# Fitting a minibinder to aromatic rings and scattered charges

The site considered here, on the host range and adsorption protein, sets greasy and aromatic side chains beside charges of both signs. A binder has to cover the greasy parts without leaving nearby polar groups cut off from water and short of partners.

The target sequence is: MDARFFLKEPGEPTEGIDRLMKAHWITNPAFHRYHTYEGWLSTVRELIESNYRAEGFLVGTSGQAFAATIWMPVLDLHYGEVAYPIAHVVDPFWQGNVEVLRSVSKLRRECVYHLGVDRYLDVKHISDREQRQRLRSING

The starting design, a helical minibinder of 67 residues, is: MTEIERLAEELKELASYSPKLSRKLSPLLDVMKANPTSETVEEIARFLVKVLRESVEEYKKIKKEKQ

Co-folded model of the target and the binder:
């Protein structure tokens, strides 16, 4: 697998995510409660493409993405300028693979670094009604 | 054997290469068993078989490189 990295301006398209996002949708039925697939994908693309952002991908020999990690800078009332995750997705087959997860973590560090910040929000979906955000640093 | 049943067998085989994947596929496999003639379910299953075949082929290439 190869790492690909991009800095993008608002209005620039994100490319090569459709296969990954459809697999993610199919294997995560919680999304189906509040969205159709088309509405969900349109929302995801709008969130990505409307922002200045860093995009990191792991791609296979076919050129298709097996992971995507996409980050934007935000001003947080508690933490100041940090990186916020727009999308952080690993192909269902690879979610249990330690080397792939390590490579995705490295891509996250690159994204955060190139956005000009040293901290990011680690966002976890705990349940249907709860999200947890934890401040983390790329430097330790 | 129906096409959905064939696809379910292939999904199970492909999932055997990934430790966590069988658990994630269980809801889809249940829907496939409950809807053995649904064209919508068949289309979803075909897409995921294609995706998993590509992942298994990449996994096999990585495994060869580590020999």
């Amino acid at each position: 697998m190869d790492a690909r990295f991009f800095l993008k301006e608002p209005g620039e398209p994100t490319e090569g995510i459709d296969r990954l996002m459809k697999a993610h949708w199919i294997t995560n039925p919680a999304f189906h409660r509040y969205h159709t697939y088309e509405g969900w994908l349109s929302t995801v693309r709008e969130l990505i493409e409307s922002n200045y952002r860093a995009e990191g991908f792991l791609v296979g020999t076919s050129g298709q993405a097996f992971a995507a990690t996409i980050w934007m800078p935000v001003l947080d009332l508690h933490y100041g300028e940090v990186a916020y995750p727009i999308a952080h997705v690993v192909d269902p087959f690879w979610q249990g693979n330690v080397e792939v997860l390590r490579s995705v973590s490295k891509l996250r560090r690159e994204c955060v670094y190139h956005l000009g910040v040293d901290r990011y929000l680690d966002v976890k979906h705990i349940s249907d009604r709860e999200q947890r955000q934890r401040l983390r640093s790329i430097n330790g | 054997m129906t096409e959905i049943e064939r696809l379910a067998e292939e999904l199970k085989e492909l999932a055997s290469y990934s430790p966590k994947l069988s658990r994630k596929l269980s809801p889809l496999l249940d829907v496939m068993k409950a809807n053995p003639t649904s064209e919508t379910v068949e289309e979803i299953a075909r897409f995921l078989v294609k995706v998993l075949r590509e992942s298994v082929e990449e996994y096999k290439k990585i495994k060869k490189e580590k020999q």

Every structure and outcome below is a model's prediction, and none comes from an experiment.

The binder's third helix runs from the target helix bearing R19, K22 and I26 across to the target's aromatic pair, F93 and W94. Its first two helices approach the stretch from target P92 to G96. Each candidate makes a few swaps in the best binder so far, called the reference.

## Candidate 1

Does predicted binding go down after Y17D, F47W and E58D? Yes, sharply. In the reference, binder Y17 rests on target F93, binder F47 lies along the target's R19 helix, and binder E58 hydrogen-bonds to target T61. The swaps remove one ring, enlarge another and shorten an acid. The candidate cannot be placed reliably, so the cause is unresolved.

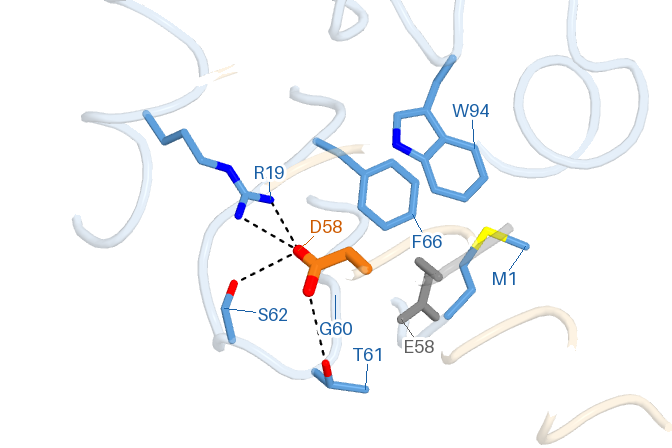
E58D near target T61, F66 and W94, with the old side chain gray, the new one orange and target residues blue. The close-ups each come from a single predicted structure, whose polar contacts are dashed; some don't hold up in repeat predictions, and the text doesn't count them.

## Candidate 2

Do K20S, K24N and S26V improve or worsen modelled binding? Neither; they look neutral. On binder helix 2, S20 gains a hydrogen bond to the backbone of target G96, N24 lets go of target Q95, and position 26 still has no lasting contact. Binder L48 also settles against target I26. These changes may cancel or simply matter little, and the reference stays.

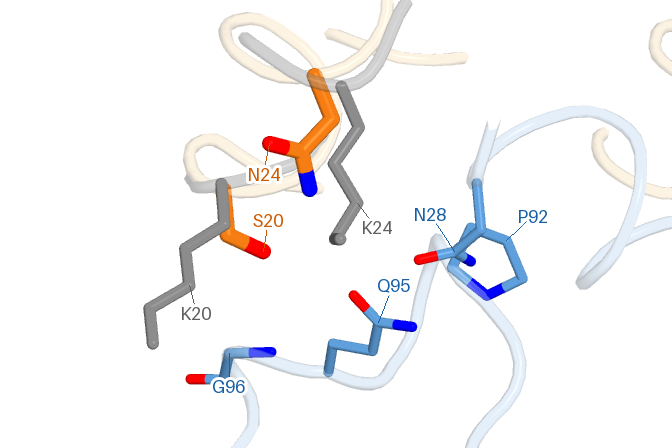
K20S and K24N near target P92, Q95 and G96.

## Candidate 3

Weaker or stronger: the binder with K20N, K24R and K66E? Much weaker, the prediction says, with no dependable bound arrangement. The original lysines meet target G96, Q95 and E99, respectively. K66E is a natural suspect because it replaces a salt bridge partner with a like charge, but it is not tested alone.

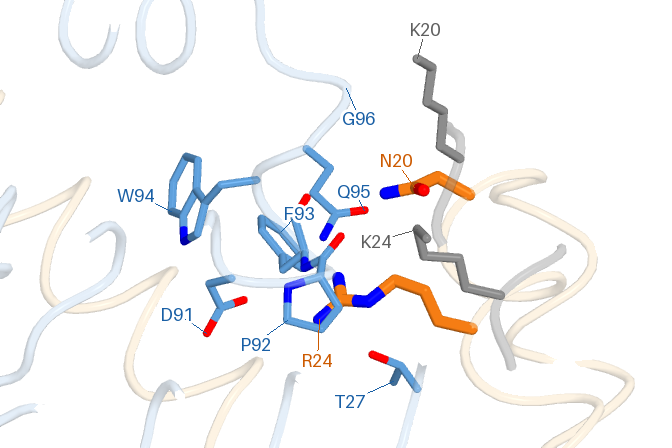
K24R and K20N, laid onto the reference pose, near target T27, Q95 and G96.

## Candidate 4

Would K24R and S55N strengthen the binder's grip? No, predicted binding stays roughly where it is, and neither swap is kept. Binder R24 retains the hydrogen bond to target Q95 and reaches the backbone of target T27. On helix 3, binder N55 preserves serine's hydrogen bonds to target D91 and W94, suggesting room for a slightly larger neutral group.

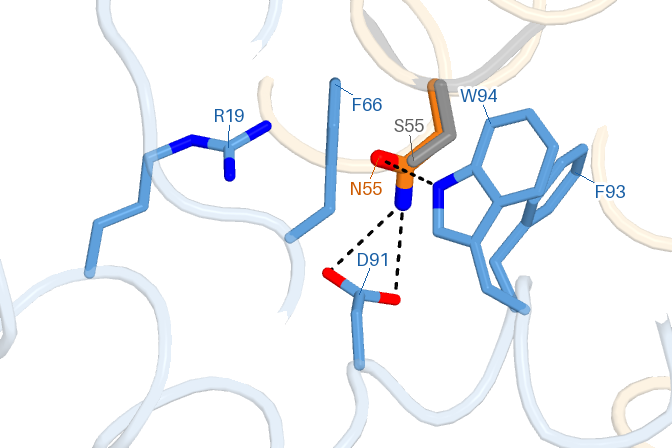
S55N among target F66, D91, F93 and W94.

## Candidate 5

Do F47R and L52V bring stronger binding than the reference? No, computed binding weakens greatly. Binder F47 covers target R19, K22, A23 and I26, whereas arginine puts a positive charge beside target K22. Binder V52 loses leucine's faint touch on target F93. The binder shifts, and its I44 leaves target I26. Lost packing and repulsion at position 47 are a plausible explanation.

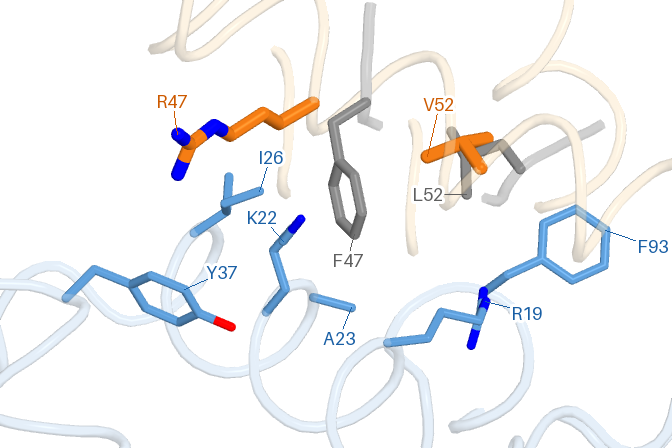
F47R and L52V with target R19, K22, I26 and F93.

## Candidate 6

Is the candidate with K20N and K24N worth pursuing? Not for predicted binding, which is essentially unchanged. Binder N20 only grazes target Q95 and G96, and binder N24 loses the hydrogen bond to Q95. Neither helix 2 lysine appears essential.

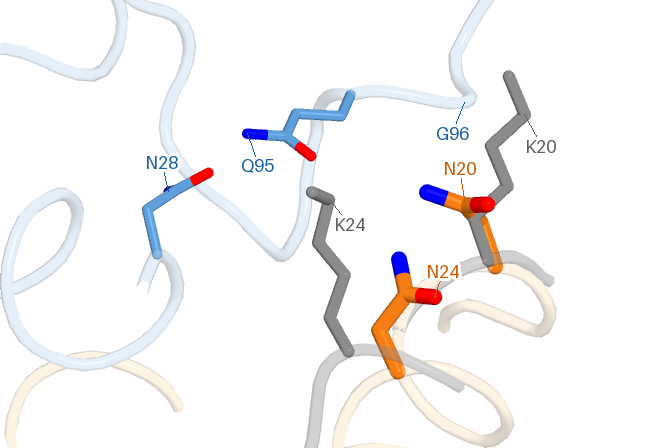
K20N and K24N near target Q95 and G96.

## Candidate 7

Does modelled binding fall with E9Q and K66E? Yes, steeply, and no trustworthy placement emerges. Binder E9, on helix 1, has no regular target partner, while binder K66, at the end of helix 3, pairs with target E99. Together with candidate 3, this points toward the charge reversal, though an effect of E9Q cannot be excluded.

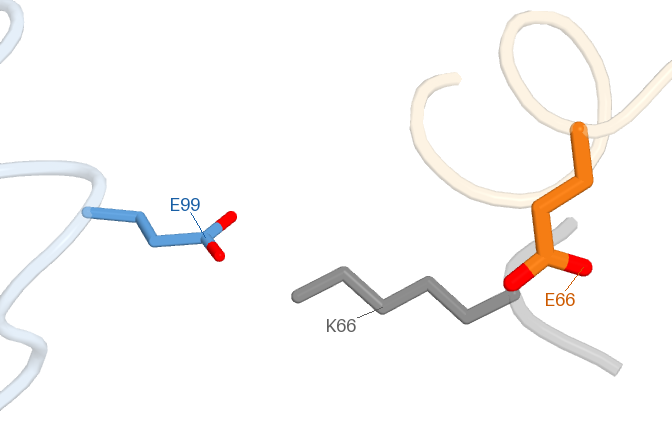
K66E, laid onto the reference pose, beside target E99.

## Candidate 8

Do Y17W and L52A help or hurt? They hurt predicted binding. Both new side chains sit against target F93, as binder L11 and V51 now do. However, binder S18 loses its packing and backbone hydrogen bond there, and binder K24 stops resting on target Q95. Redistributing bulk around the ring may spoil a more precise fit.

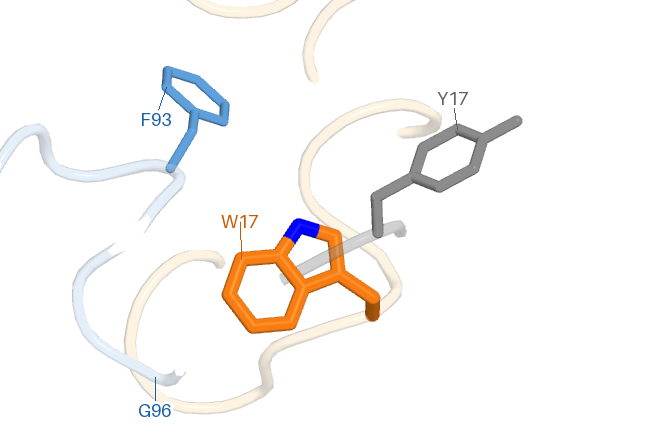
Y17W near target F93 and G96, with the old binder laid onto the new pose.

## Candidate 9

With L25F and E54K, is the binder weaker or stronger? Weaker, as modelled. Binder position 25 only brushes target T27 either way. Binder K54 gives up the salt bridge to target R19 and lies against target Q64, while binder V51 loses its backbone hydrogen bond to R19. That arginine probably prefers an acidic neighbor.

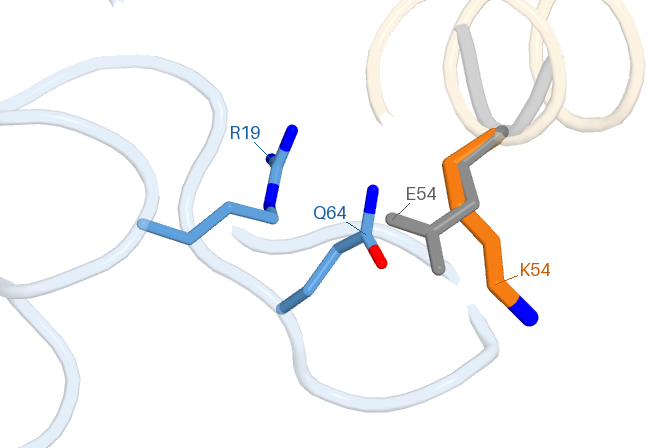
E54K with target R19 and Q64.

## Candidate 10

Would F47M, L52S and E58R tighten the grip? No, the predicted grip is far weaker, and the binder's position becomes uncertain. Helix 3 loses the ring covering target A23 and I26, a leucine near target F93, and the acid that hydrogen-bonds to target T61. Any of these could contribute.

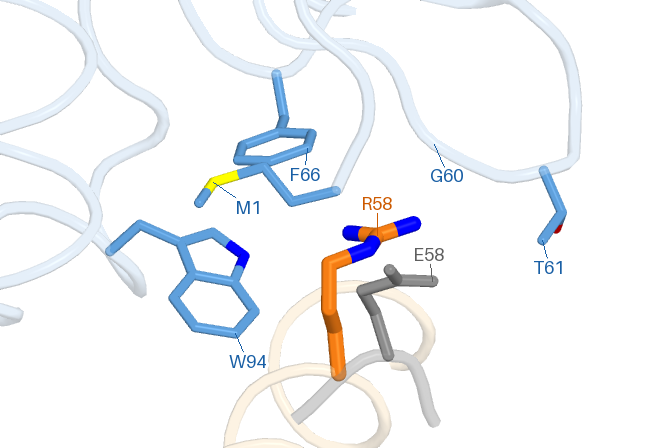
E58R near target M1, T61, F66 and W94.

## Candidate 11

Do L48M and I62R give stronger binding than the reference? Yes, stronger binding is predicted, and this becomes the new reference. Where binder L48 only skims the target, flexible methionine nestles against target A23 and I26. Binder R62 keeps isoleucine's contact with target W94 and adds a salt bridge to target E99, a good match for arginine's greasy stem and charged tip. Binder P27 also meets target P29. Either swap, or both, may be responsible.

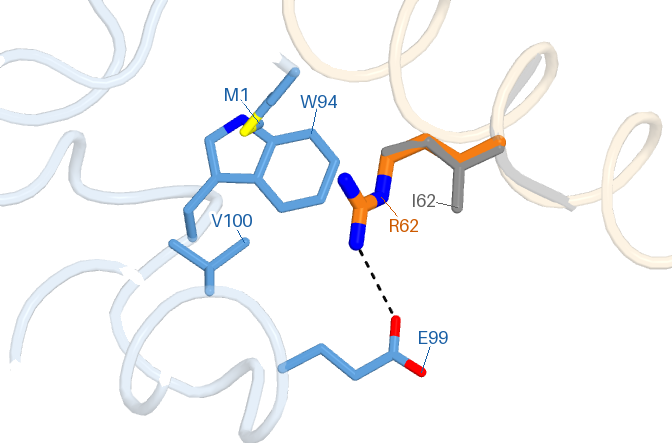
I62R with target W94, E99 and V100.

## Candidate 12

Are S55E and K66P worth taking further? No, the candidate is expected to bind far worse. Binder E55 gains a salt bridge to target R19, but sets an acid beside target D91, serine's former hydrogen-bond partner. Binder P66 loses the bridge to target E99, and binder E58 slips off target M1 and G60. The new ion pair apparently cannot cover these costs.

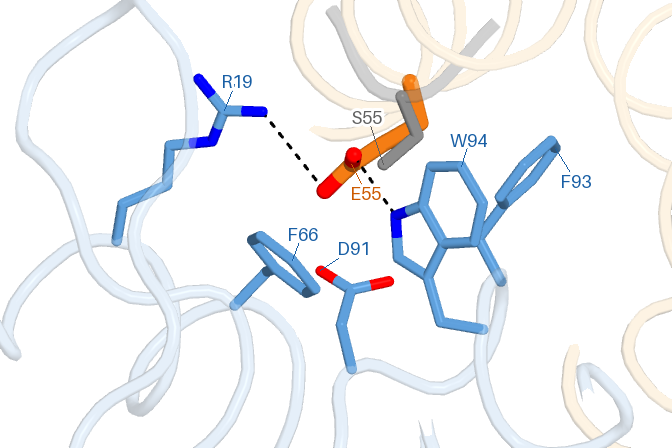
S55E among target R19, D91, F93 and W94.

## Candidate 13

Does computed binding drop after L28M and E58Q? Yes, by a wide margin. Binder M28 leans on target I26 as leucine does. Binder Q58, however, retains only target W94, losing M1, G60, F66 and the hydrogen bonds to T61. Binder V51 and S55 lose hydrogen bonds too. Glutamine is nearly glutamate's size, so the carboxylate itself probably matters.

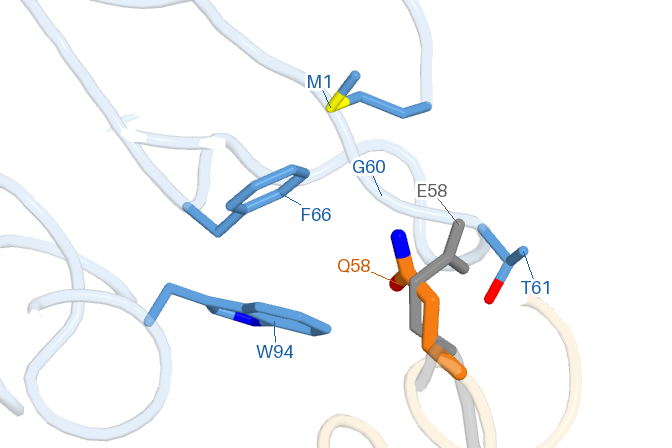
E58Q near target M1, G60, T61, F66 and W94.

## Candidate 14

Do L21V, F47L and E54A improve or worsen binding? They worsen it greatly in the prediction, leaving no convincing complex. Each trims a binder contact residue: L21 against target P92 and F93, F47 against the target's R19 helix, and E54 against R19 itself. Their effects cannot be separated.

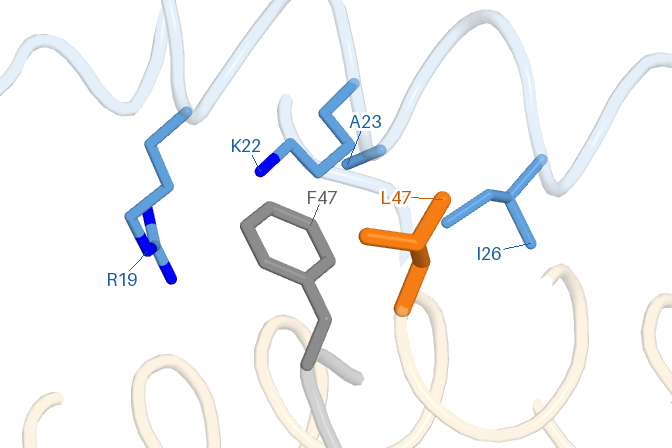
F47L near target R19, K22, A23 and I26.

## Candidate 15

Weaker or stronger: the binder with K24N, V31A and I44A? Stronger, as predicted, so all three swaps join the reference. Binder N24 hydrogen-bonds to target Q95 and the backbone of target P92. Binder A44 still touches target I26, binder A31 stays off the interface, and binder E43 gains a salt bridge to target K22.

N24 makes no lasting contact in candidates 2 and 6, so its surroundings seem to matter. Perhaps the smaller alanines, or the swaps inherited from candidate 11, let the helices seat differently.

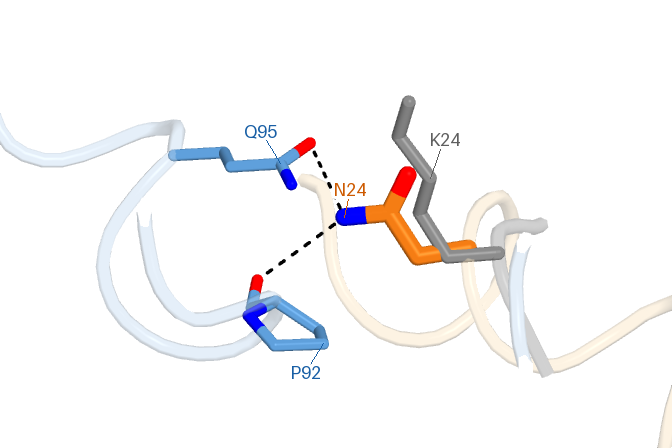
K24N beside target P92 and Q95.

## Candidate 16

Would K20A and E57A firm up the grip? No, modelled binding holds level, and the reference stands. Binder A20 keeps only a glancing contact with target G96, and binder position 57 has no stable partner before or after. Both charges appear dispensable.

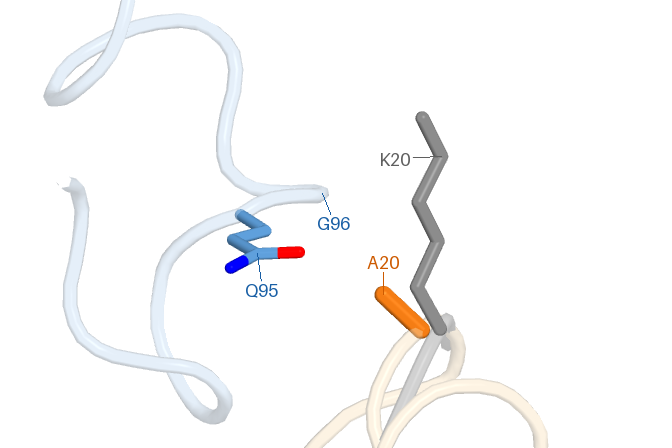
K20A near target Q95 and G96.

## Candidate 17

Do K20A, K50S and K61I produce stronger binding? No, the prediction roughly matches the reference, which is retained. Binder A20 again grazes target G96, binder S50 hydrogen-bonds to target R19, and binder I61 trades a hydrogen bond to target T61 for packing. Binder V51 picks up target A23, while binder S55 loses its hydrogen bond to target W94. Gains and losses may balance.

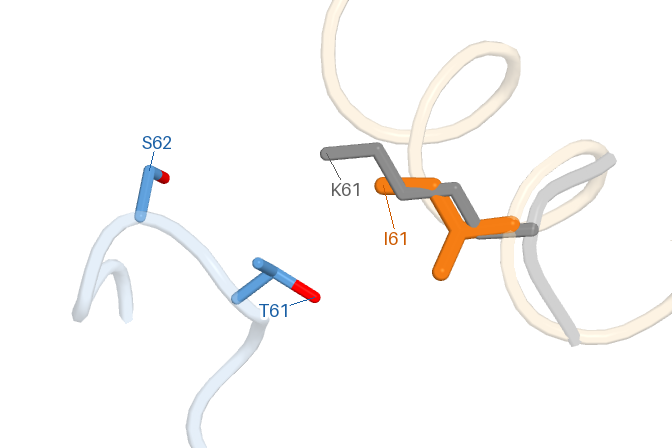
K61I beside target T61 and S62.

## Candidate 18

Is the combination of S22A, E39K and K50S worth pursuing? Not for binding, which is predicted to stay about the same. Binder positions 22 and 39 remain off the interface, and this time S50 hardly reaches target R19. Binder E43 loses its salt bridge to target K22, suggesting that this pair is not crucial.

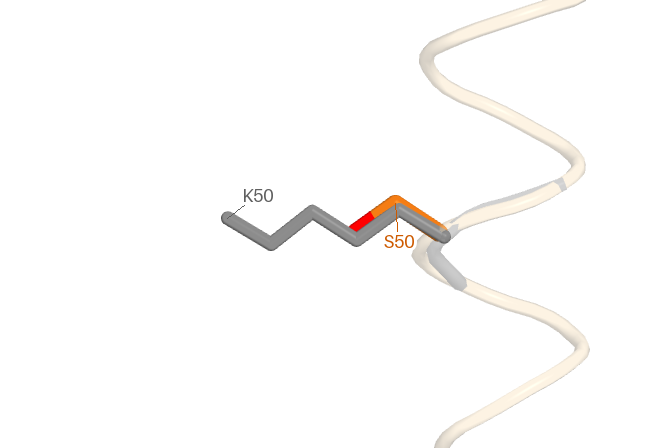
K50S, with no target residue close enough to be drawn.

## Candidate 19

Does predicted binding go down with E43L, L52Q and E54R? Yes, drastically, and the binder has no reliable placement. The swaps remove the acid facing target K22, make a leucine near target F93 polar, and reverse the charge facing target R19. That reversal echoes candidate 9, though it cannot take sole blame.

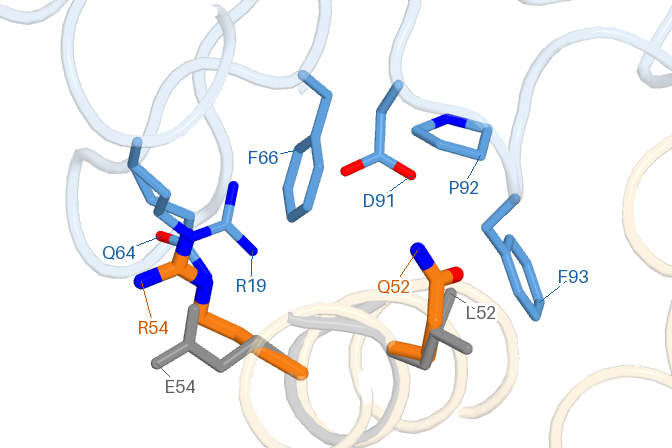
E54R and L52Q, laid onto the reference pose, near target R19, Q64 and F93.

## The resulting design

Candidate 15 is the best overall. It carries K24N, V31A, I44A, L48M and I62R, has a confidently modelled interface, and is predicted to bind better than the starting design.

Its sequence is: MTEIERLAEELKELASYSPKLSRNLSPLLDAMKANPTSETVEEAARFMVKVLRESVEEYKKRKKEKQ

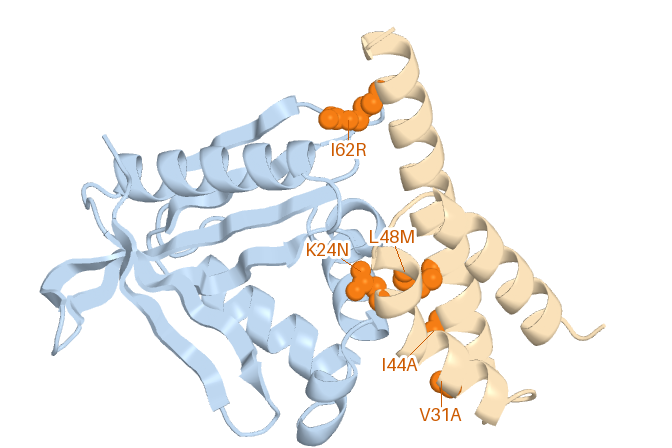
The final complex, with the target pale blue, the binder pale orange and side chains that differ from the start as orange spheres.

## What this target wants

The predictions favor hydrophobic cover over two patches. Binder F47 and M48 cover target A23 and I26, with a small alanine sufficient at binder position 44. Binder Y17, L21, V56 and Y59 surround target F93, whose backbone hydrogen-bonds to binder S18. Every candidate replacing binder F47 or L52 fares worse, although other swaps always come along.

Along helix 3, the favored polar groups complement their neighbors: an acid at 54 for target R19, a small neutral hydrogen-bonding group at 55 for target D91, glutamate at 58 for target T61, and positive side chains at 62 and 66 for target E99. Binder positions 20, 24, 50, 57 and 61 are more forgiving, with asparagine at 24 finding partners only in some settings.

The predictions argue against positive charge at binder positions 47 and 54, acids at 55 and 66, and even close substitutes for E58. They favor adding packing and charge pairs around the existing helix 3 contacts while leaving those contacts intact.